# Interface swaps in a minibinder against a Modestobacter WecB/TagA/CpsF family protein

The target is an exopolysaccharide biosynthesis protein of the WecB/TagA/CpsF family from Modestobacter.

Target sequence: MRTPETPPLGSVVDFTTERALRRGEPVTRPAADPRTDPVAEVAGHLARLHDSGQPVVTVSWVNHHSALELLHAAPELLGRLTYLGVDGLFLRSLLGGGLVPRTSADLVLPELLGRLRAPRVAVVGGRPEDVASLRRAVAALLPADGEIVSVRDGYAGRPAPEDMDVWLARTRPTVVLAGLGAPLQEQFVLDVARYLPQGLVLTCGGFLDQVQQAGYYPAWAYPLKLNWLVRLAREPQRMWRRYSVEAVAALRARAALRAEVLGAAGFRRLRWYAWPEVDQRPAEATSS

Starting binder sequence: EKEFYLTPEEQEALARMLANSSYSSYDKISFIVGLARKAAKRAGSTSEEDRQRAFIQIVKEIIR

Predicted complex (target, then binder):
């Protein structure tokens, strides 16, 4: 196994040079090895579903925190998602390591959104005071023919189930992004899929916070994609607890997490498309 | 108060992890948590408070 190149810490030139060389050549890998970029494979698959008008699909990524929330409050939701991904080194290791593709909302969504043909994007999440800035931040990820058709905060602005049909009929989105936290976001995307005949309905967790407007984070963090780190530094005690105490809880519950996550058809479907040349393809996924 | 540090090998690994675009923010946070545990252990600590303090120190060093 080849190890990553090891530039000295703080050597910006070395990092840039190594990344450019890797991107600029058909890197020692076979030309037909899709597993070298599972993010691109998943983004490409979801874009093809969107652009060909396939029936609606629901997508969510879980980390150890959200997986525990779902396990305890609503484990049946994991089995109902069309695609289920696993995020974070700890949870991936717990569920089988190299048998779990490295994908996540924060890696897939920017690549996905830029690939879509004429996306109509609805966003649900964030605080009421951030709605305008969130609209601008998400719009910046869209292609020239894309538009934001709705932005609703995750509190009083969140469409209630009884209003869902009217909201979707008025806005006619092809993509719905929900950043509401587990299990609420998973339930919400499943509810939307009942009324939306075509398109992509995805949970995005903390992604909406990470894409906040220019000036919200230091300027150096945006090109390095380190906004999450600045946000982490503002509340480090809370994040430490999530990644230390809850990691122990996930380890204690690992048998149940493996059963619910690896046993979910949505996980097997996502893995199949993330690594198409390795796995046998499952039956084509449908919403519900 | 104990002082925490990363070895040169750990500093290089952290730089590689932070620069690697195939890892999510949750991947990178998990990696930093692991480094904090190692740094605390190296300083002779077994307390959760010291592990947390090492984590905070590493994060602040990165964004400084």
């Amino acid at each position: 196994m080849r190890t990553p190149e090891t530039p000295p810490l703080g050597s910006v030139v070395d990092f840039t040079t190594e990344r450019a060389l890797r991107r600029g050549e058909p890197v020692t890998r076979p030309a037909a090895d899709p597993r070298t970029d599972p993010v691109a494979e998943v983004a490409g698959h979801l874009a093809r579903l969107h652009d060909s008008g396939q029936p609606v699909v629901t997508v969510s990524w879980v980390n150890h925190h959200s997986a525990l929330e779902l396990l305890h409050a609503a484990p049946e939701l994991l089995g109902r998602l069309t695609y289920l991904g696993v995020d974070g080194l700890f949870l991936r290791s717990l569920l089988g390591g190299g048998l779990v593709p490295r994908t996540s909302a924060d890696l897939v969504l920017p690549e996905l959104l830029g690939r879509l043909r004429a996306p109509r994007v609805a966003v649900v999440g964030g605080r009421p005071e951030d709605v305008a800035s969130l609209r601008r931040a998400v719009a910046a990820l869209l292609p020239a023919d894309g538009e934001i058709v709705s932005v609703r905060d995750g509190y009083a602005g969140r469409p209630a189930p009884e209003d869902m049909d009217v909201w979707l009929a008025r806005t006619r989105p092809t993509v719905v992004l929900a950043g509401l936290g587990a299990p609420l976001q998973e339930q919400f995307v499943l509810d939307v899929a009942r009324y939306l005949p075509q398109g992509l309905v995805l949970t995005c967790g903390g992604f909406l916070d990470q894409v906040q407007q220019a000036g919200y984070y230091p300027a150096w963090a945006y090109p390095l994609k380190l906004n999450w780190l600045v946000r982490l530094a503002r509340e480090p005690q809370r994040m430490w607890r999530r990644y230390s105490v809850e990691a122990v809880a996930a380890l204690r519950a690992r048998a149940a997490l493996r059963a619910e996550v690896l046993g979910a058809a949505g996980f097997r479907r996502l893995r199949w498309y993330a690594w198409p040349e390795v796995d046998q393809r499952p039956a084509e996924a449908t919403s519900s | 108060e104990k002082e925490f540090y990363l070895t040169p090998e750990e500093q290089e690994a952290l730089a590689r992890m932070l620069a690697n675009s195939s890892y999510s923010s949750y991947d990178k946070i998990s990696f930093i948590v692991g480094l904090a545990r190692k740094a605390a252990k190296r300083a002779g600590s077994t307390s959760e408070e010291d592990r947390q303090r090492a984590f905070i120190q590493i994060v602040k060093e990165i964004i400084r």

All structures and binding changes described here are computational predictions, not experimental observations.

## Helices 2 and 3 and the loop before them

The first candidate, with A19E, S21A and V59W, is of interest because it is predicted to impair binding. In the starting binder, Val59 on helix 3 rests against target Leu232 and Ala233, Ser21 grazes target Leu107, and Ala19 makes no lasting contact. Tryptophan may be too bulky for the valine's place, but the candidate cannot be placed reliably on the target and no swap is tested alone. The starting binder remains the working design.

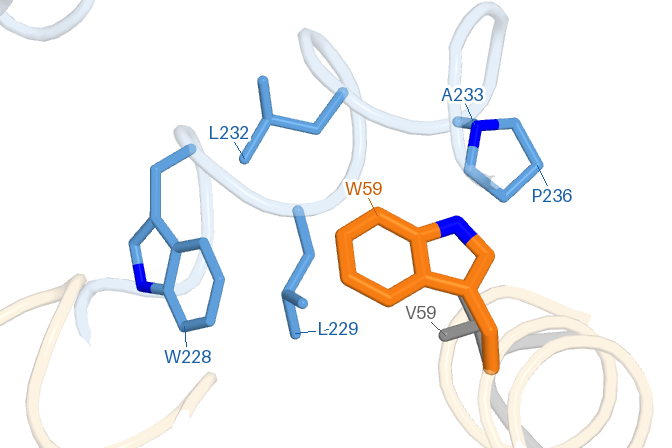
V59W near target Leu229, Leu232 and Ala233, with the old side chain in gray, the new one in orange and target residues in blue. The close-ups each come from a single predicted structure, whose polar contacts are dashed; only those that persist from model to model count as bonds in the text.

Where E1M, N20D and S30F are made, predicted affinity climbs. Binder positions 1 and 20 have no steady contact before or after. On helix 2, Ser30 only brushes the target, whereas Phe30 lies against target His64, Phe90, Tyr243 and Ala247. The binder shifts, its Tyr26 gains a hydrogen bond to the backbone of target His64, and its Asp27 no longer sits close to the like charge of target Asp87. A phenyl ring filling a largely aromatic patch is the likeliest explanation, although its effect is not isolated. All three swaps enter the working design.

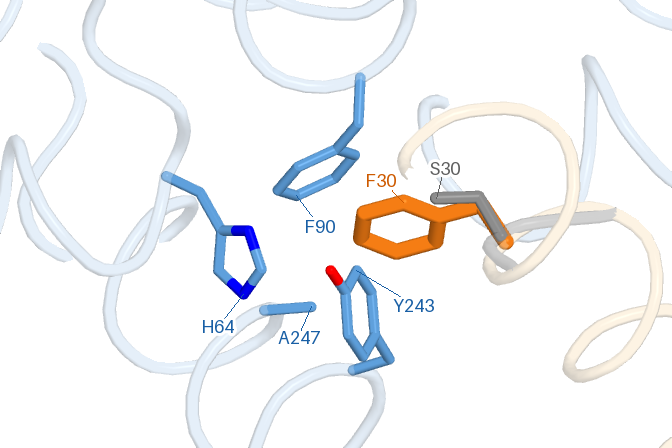
S30F among target His64, Phe90, Tyr243 and Ala247, with the old binder laid onto the new pose.

The candidate carrying S24G, K28A and R37A is classed by prediction as strongly affinity-reducing. In the working design, Ser24 in the loop hydrogen-bonds to target Asp87, Lys28 lies against target Trp228, and Arg37 skims target Trp240 and Ser244. No dependable bound structure emerges, but the swaps remove a hydroxyl and two long side chains, and glycine may also loosen the loop. None is kept.

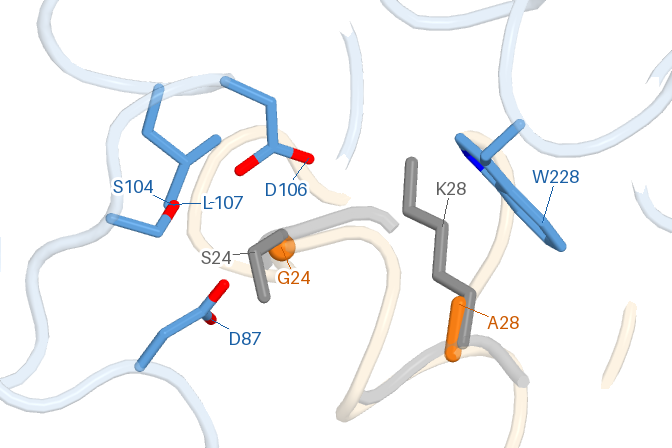
S24G and K28A with target Asp87, Ser104, Asp106, Leu107 and Trp228.

When the I29L and F55V candidate is set against the working design, predicted binding heavily favors the working design, which is retained. Leu29 keeps the isoleucine's contacts with target Trp228, Leu232 and Tyr243 and adds target Leu229. Phe55 touches target Leu232 and Trp240, while the smaller Val55 touches target Met239 and Trp240. Binder Phe30 also trades target His64 and Ala247 for Val13 and Thr16. Both swaps preserve hydrophobicity, so side-chain shape appears to matter here.

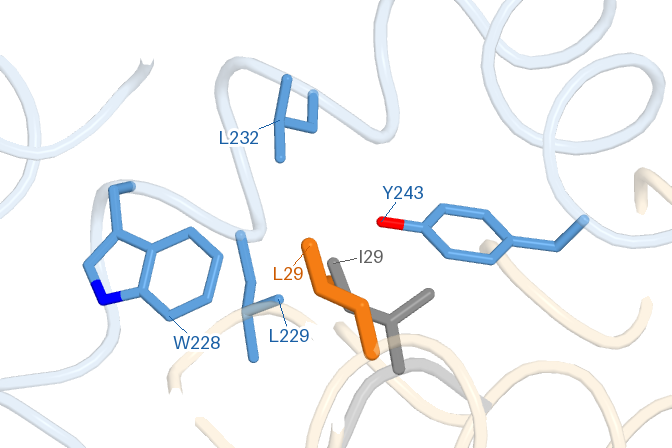
I29L beside target Trp228, Leu229, Leu232 and Tyr243.

## The entrance to helix 2

The predicted consequence of A13L and S24A is weakened binding. Binder position 13 has no stable target contact with either residue. Ala24 lacks the hydroxyl that bonds to target Asp87 and only grazes that residue, Ser104 and Leu107. Binder Tyr26 also loses its contacts with target His64. The missing serine hydrogen bond is a plausible cause, though A13L may contribute, and both swaps are dropped.

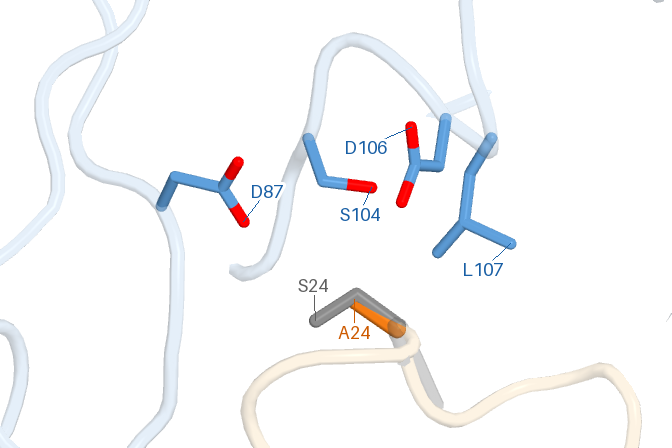
S24A near target Asp87, Ser104, Asp106 and Leu107.

Introducing S24T and D27I sharply decreases computed affinity. Binder Asp27 normally sits against target Gly88 and Leu89 and hydrogen-bonds to the Leu89 backbone, which an isoleucine side chain cannot do. Threonine keeps a hydroxyl at binder position 24, but its added methyl could hinder the bond to target Asp87. These readings are inferences, since the candidate's position on the target is uncertain. The working design is unchanged.

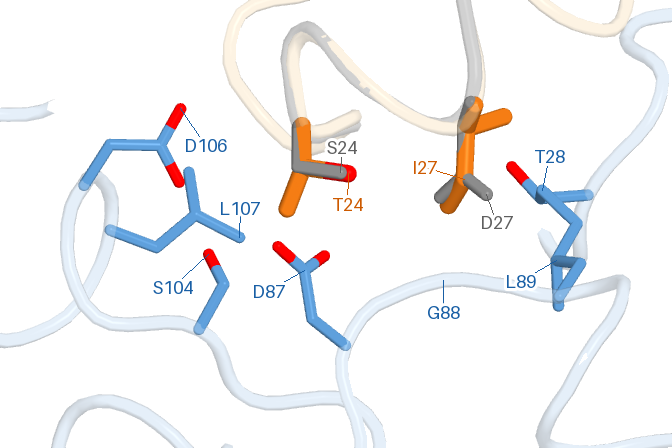
D27I and S24T near target Asp87, Gly88 and Leu89, with the candidate laid onto the earlier design's pose.

The pairing of S21E and Y26P is of interest because it is predicted to improve binding. Where Ser21 only brushes target Leu107, Glu21 forms a salt bridge with target Lys225. Pro26 stays against target Asp87 and Tyr243 but gives up the tyrosine's contacts with target Asn63, His64 and Gly88, including its hydrogen bonds. Proline often suits the first turn of a helix, so the gain may reflect a steadier helix 2, the new charge pair, or both. Both swaps are carried forward.

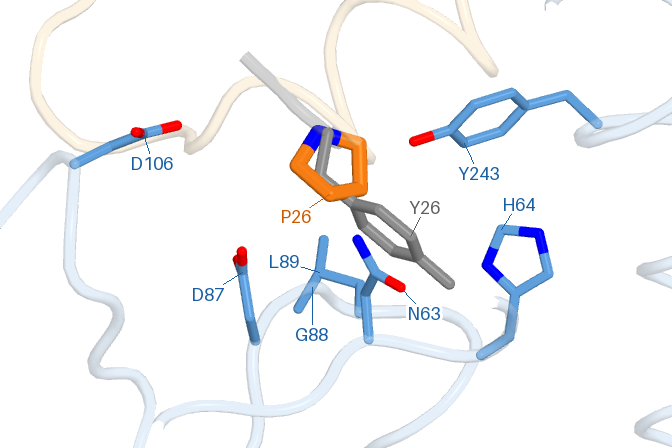
Y26P with target Asn63, His64, Asp87, Gly88 and Tyr243.

## Helix 3 and the interface edges

Where R16D and R51S are made, predicted affinity falls steeply. Binder position 16 has no steady target contact in either form, and Ser51 still touches target Trp240, as Arg51 does. Binder Glu48 loses its hydrogen bond and packing with that tryptophan, while binder Arg37 gains a contact with it. These changes do not readily explain so large a loss, and removing two positive charges may instead disturb the binder itself. Neither swap is kept.

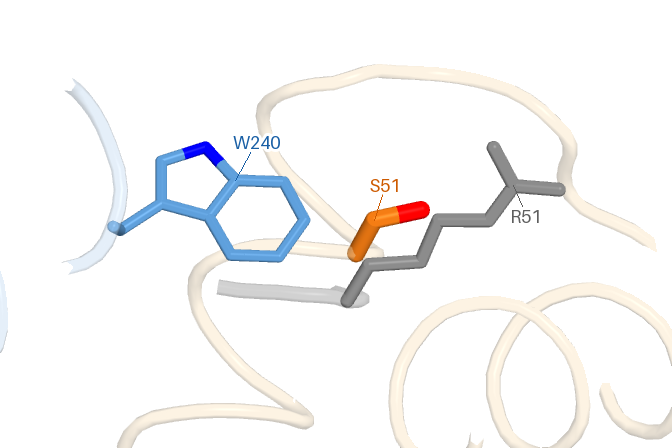
R51S beside target Trp240.

The candidate combining R16D, G34Y and E48L is classed by prediction as strongly affinity-reducing. Unlike the glycine it replaces, Tyr34 reaches target Asp14 and Glu18. Leu48 cannot make the glutamate's hydrogen bond to target Trp240 and scarcely meets the ring, and Asp16 again has no lasting contact. R16D is shared with the previous candidate, which makes it a suspect without isolating it. The working design stands.

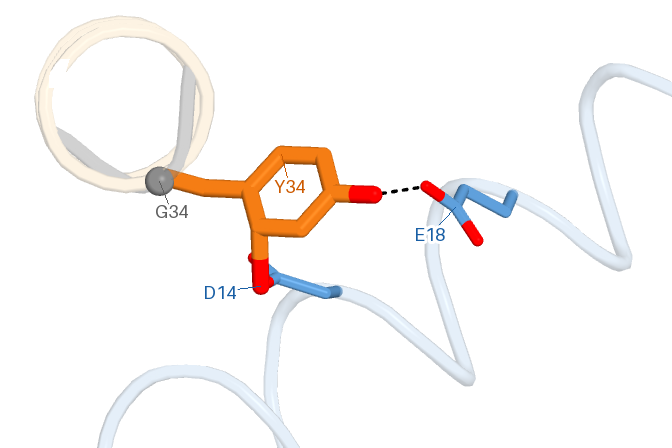
G34Y with target Asp14 and Glu18, with the old binder laid onto the new pose.

Comparing Y23T and I63M with the working design gives the working design a large advantage in predicted binding. Tyr23 in the binder loop leans on target Leu89, whereas Thr23 has no steady partner. Met63 keeps the isoleucine's contact with target Ala233 and adds target Leu229. Loss of the aromatic ring's packing plausibly outweighs anything gained at the end of helix 3, and both swaps are set aside.

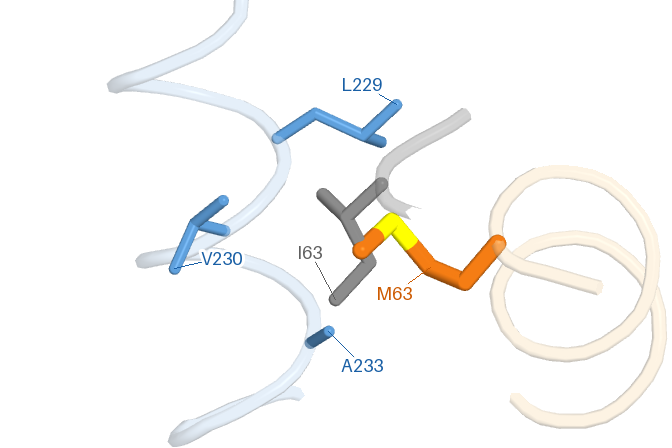
I63M near target Leu229, Val230 and Ala233.

The predicted consequence of K38Q and I62L is strengthened binding. Binder position 38 makes no stable contact either way, and Leu62 meets target Leu229 just as Ile62 does. Binder Ile29 regains a contact with target Leu232, while Glu48 lets go of target Trp240, which suggests that this interaction is dispensable. Leucine generally favors helices more than isoleucine does, but the contacts offer no clear explanation. Both swaps join the working design.

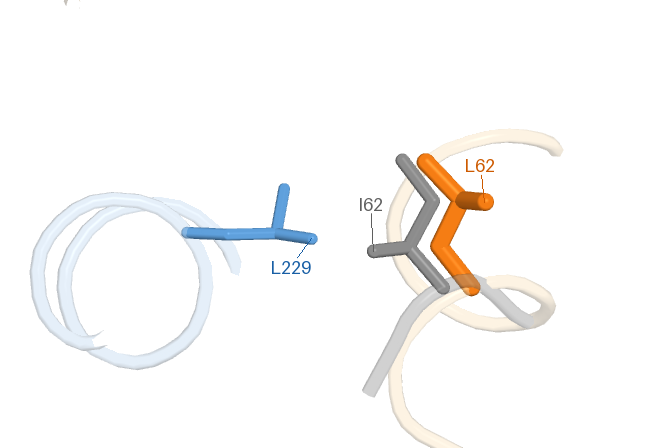
I62L beside target Leu229.

## The loop contacts and the hydrophobic face

Introducing Y23D, F30Y and K60R greatly decreases expected affinity, and none of them is kept. Asp23 puts a charge where binder Tyr23 meets the nonpolar target Leu89. Tyr30 adds a hydroxyl to a ring surrounded by target His64, Phe90, Tyr243 and Ala247, where there may be little room, while the original Lys60 only skims target Ala233 and Pro236. Either of the first two swaps could be costly, but there is no trustworthy model of the new contacts.

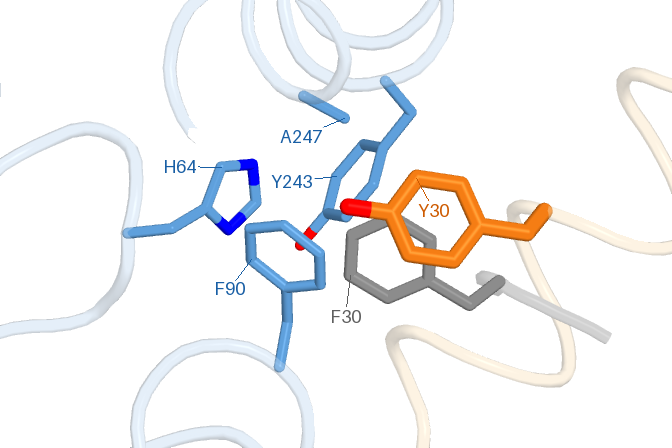
F30Y among target His64, Phe90, Tyr243 and Ala247.

The set of Y23I, A36L and V59E is of interest because it is predicted to impair binding severely. It removes the binder's Tyr23 ring from target Leu89, enlarges Ala36 at the edge of target Trp240, and places a carboxylate where Val59 meets target Leu232 and Ala233. Burying a charge against nonpolar side chains is usually unfavorable, although the bound arrangement is unresolved and any of the three may contribute. The working design is retained.

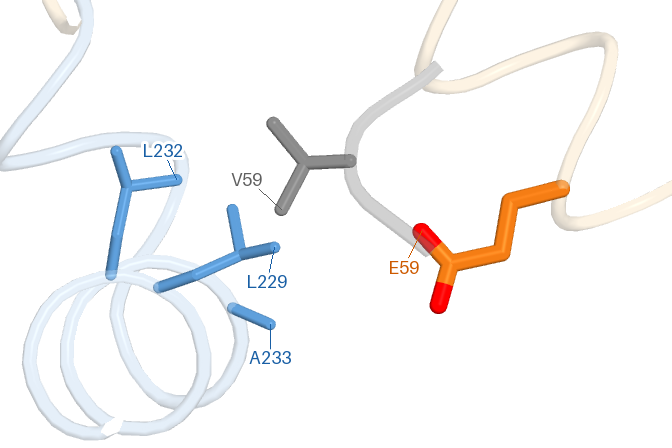
V59E near target Leu229, Leu232 and Ala233, with the candidate laid onto the earlier design's pose.

Where S24K and D27N are made, predicted affinity drops sharply, and neither swap is adopted. Lysine complements the charge of target Asp87 but may be too long to replace the serine's hydrogen bond. Asparagine resembles binder Asp27 in size, yet its neutral amide is probably a weaker acceptor for the backbone of target Leu89. With no reliable placement of the candidate, both explanations remain tentative.

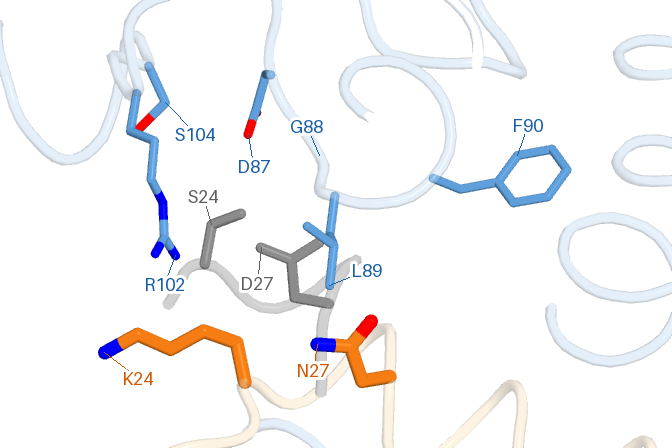
D27N and S24K with target Asp87, Gly88, Leu89 and Arg102.

## The complete interface

The best design overall carries E1M, N20D, S21E, Y26P, S30F, K38Q and I62L. It is predicted to bind far better than the starting binder, and its interface is modelled with confidence.

Final binder sequence: MKEFYLTPEEQEALARMLADESYSSPDKIFFIVGLARQAAKRAGSTSEEDRQRAFIQIVKELIR

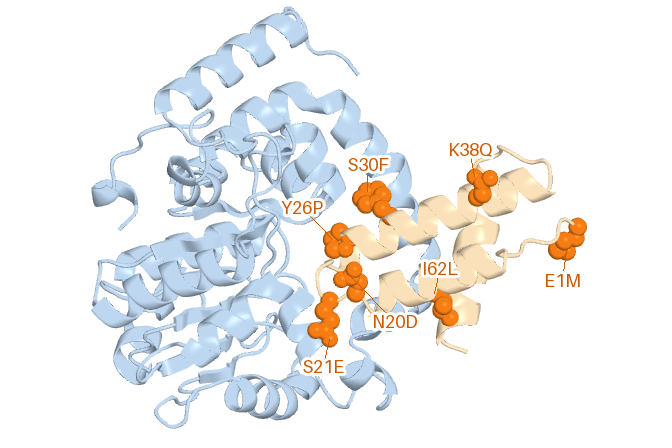
The whole final complex, with the target in pale blue, the binder in pale orange and side chains that differ from the start as orange spheres.

The predictions favor a closely fitted hydrophobic face beside a short polar anchor. On the face, binder Phe30 occupies the patch formed by target His64, Phe90, Tyr243 and Ala247. Binder Ile29 and Phe55 together cover target Trp228, Leu232, Trp240 and Tyr243, with Lys28 also against Trp228, and the aliphatic Val59, Leu62 and Ile63 line target Leu229, Leu232 and Ala233. At the anchor, the preferred residues are a small hydroxyl-bearing Ser24 for target Asp87, Asp27 for the backbone of target Leu89, and an aromatic Tyr23 against that leucine. Binder Pro26 and an acidic Glu21 near target Lys225 are favored as a pair.

The predictions disfavor candidates that replace binder Tyr23, Ser24 or Asp27, shrink Phe55, add a hydroxyl to Phe30, put bulk or charge at position 59, or reverse the charge of Arg16. Every swap is tested in combination, so this guidance is firmest at positions 23, 24, 27 and 59, where different replacements repeatedly accompany weaker predicted binding.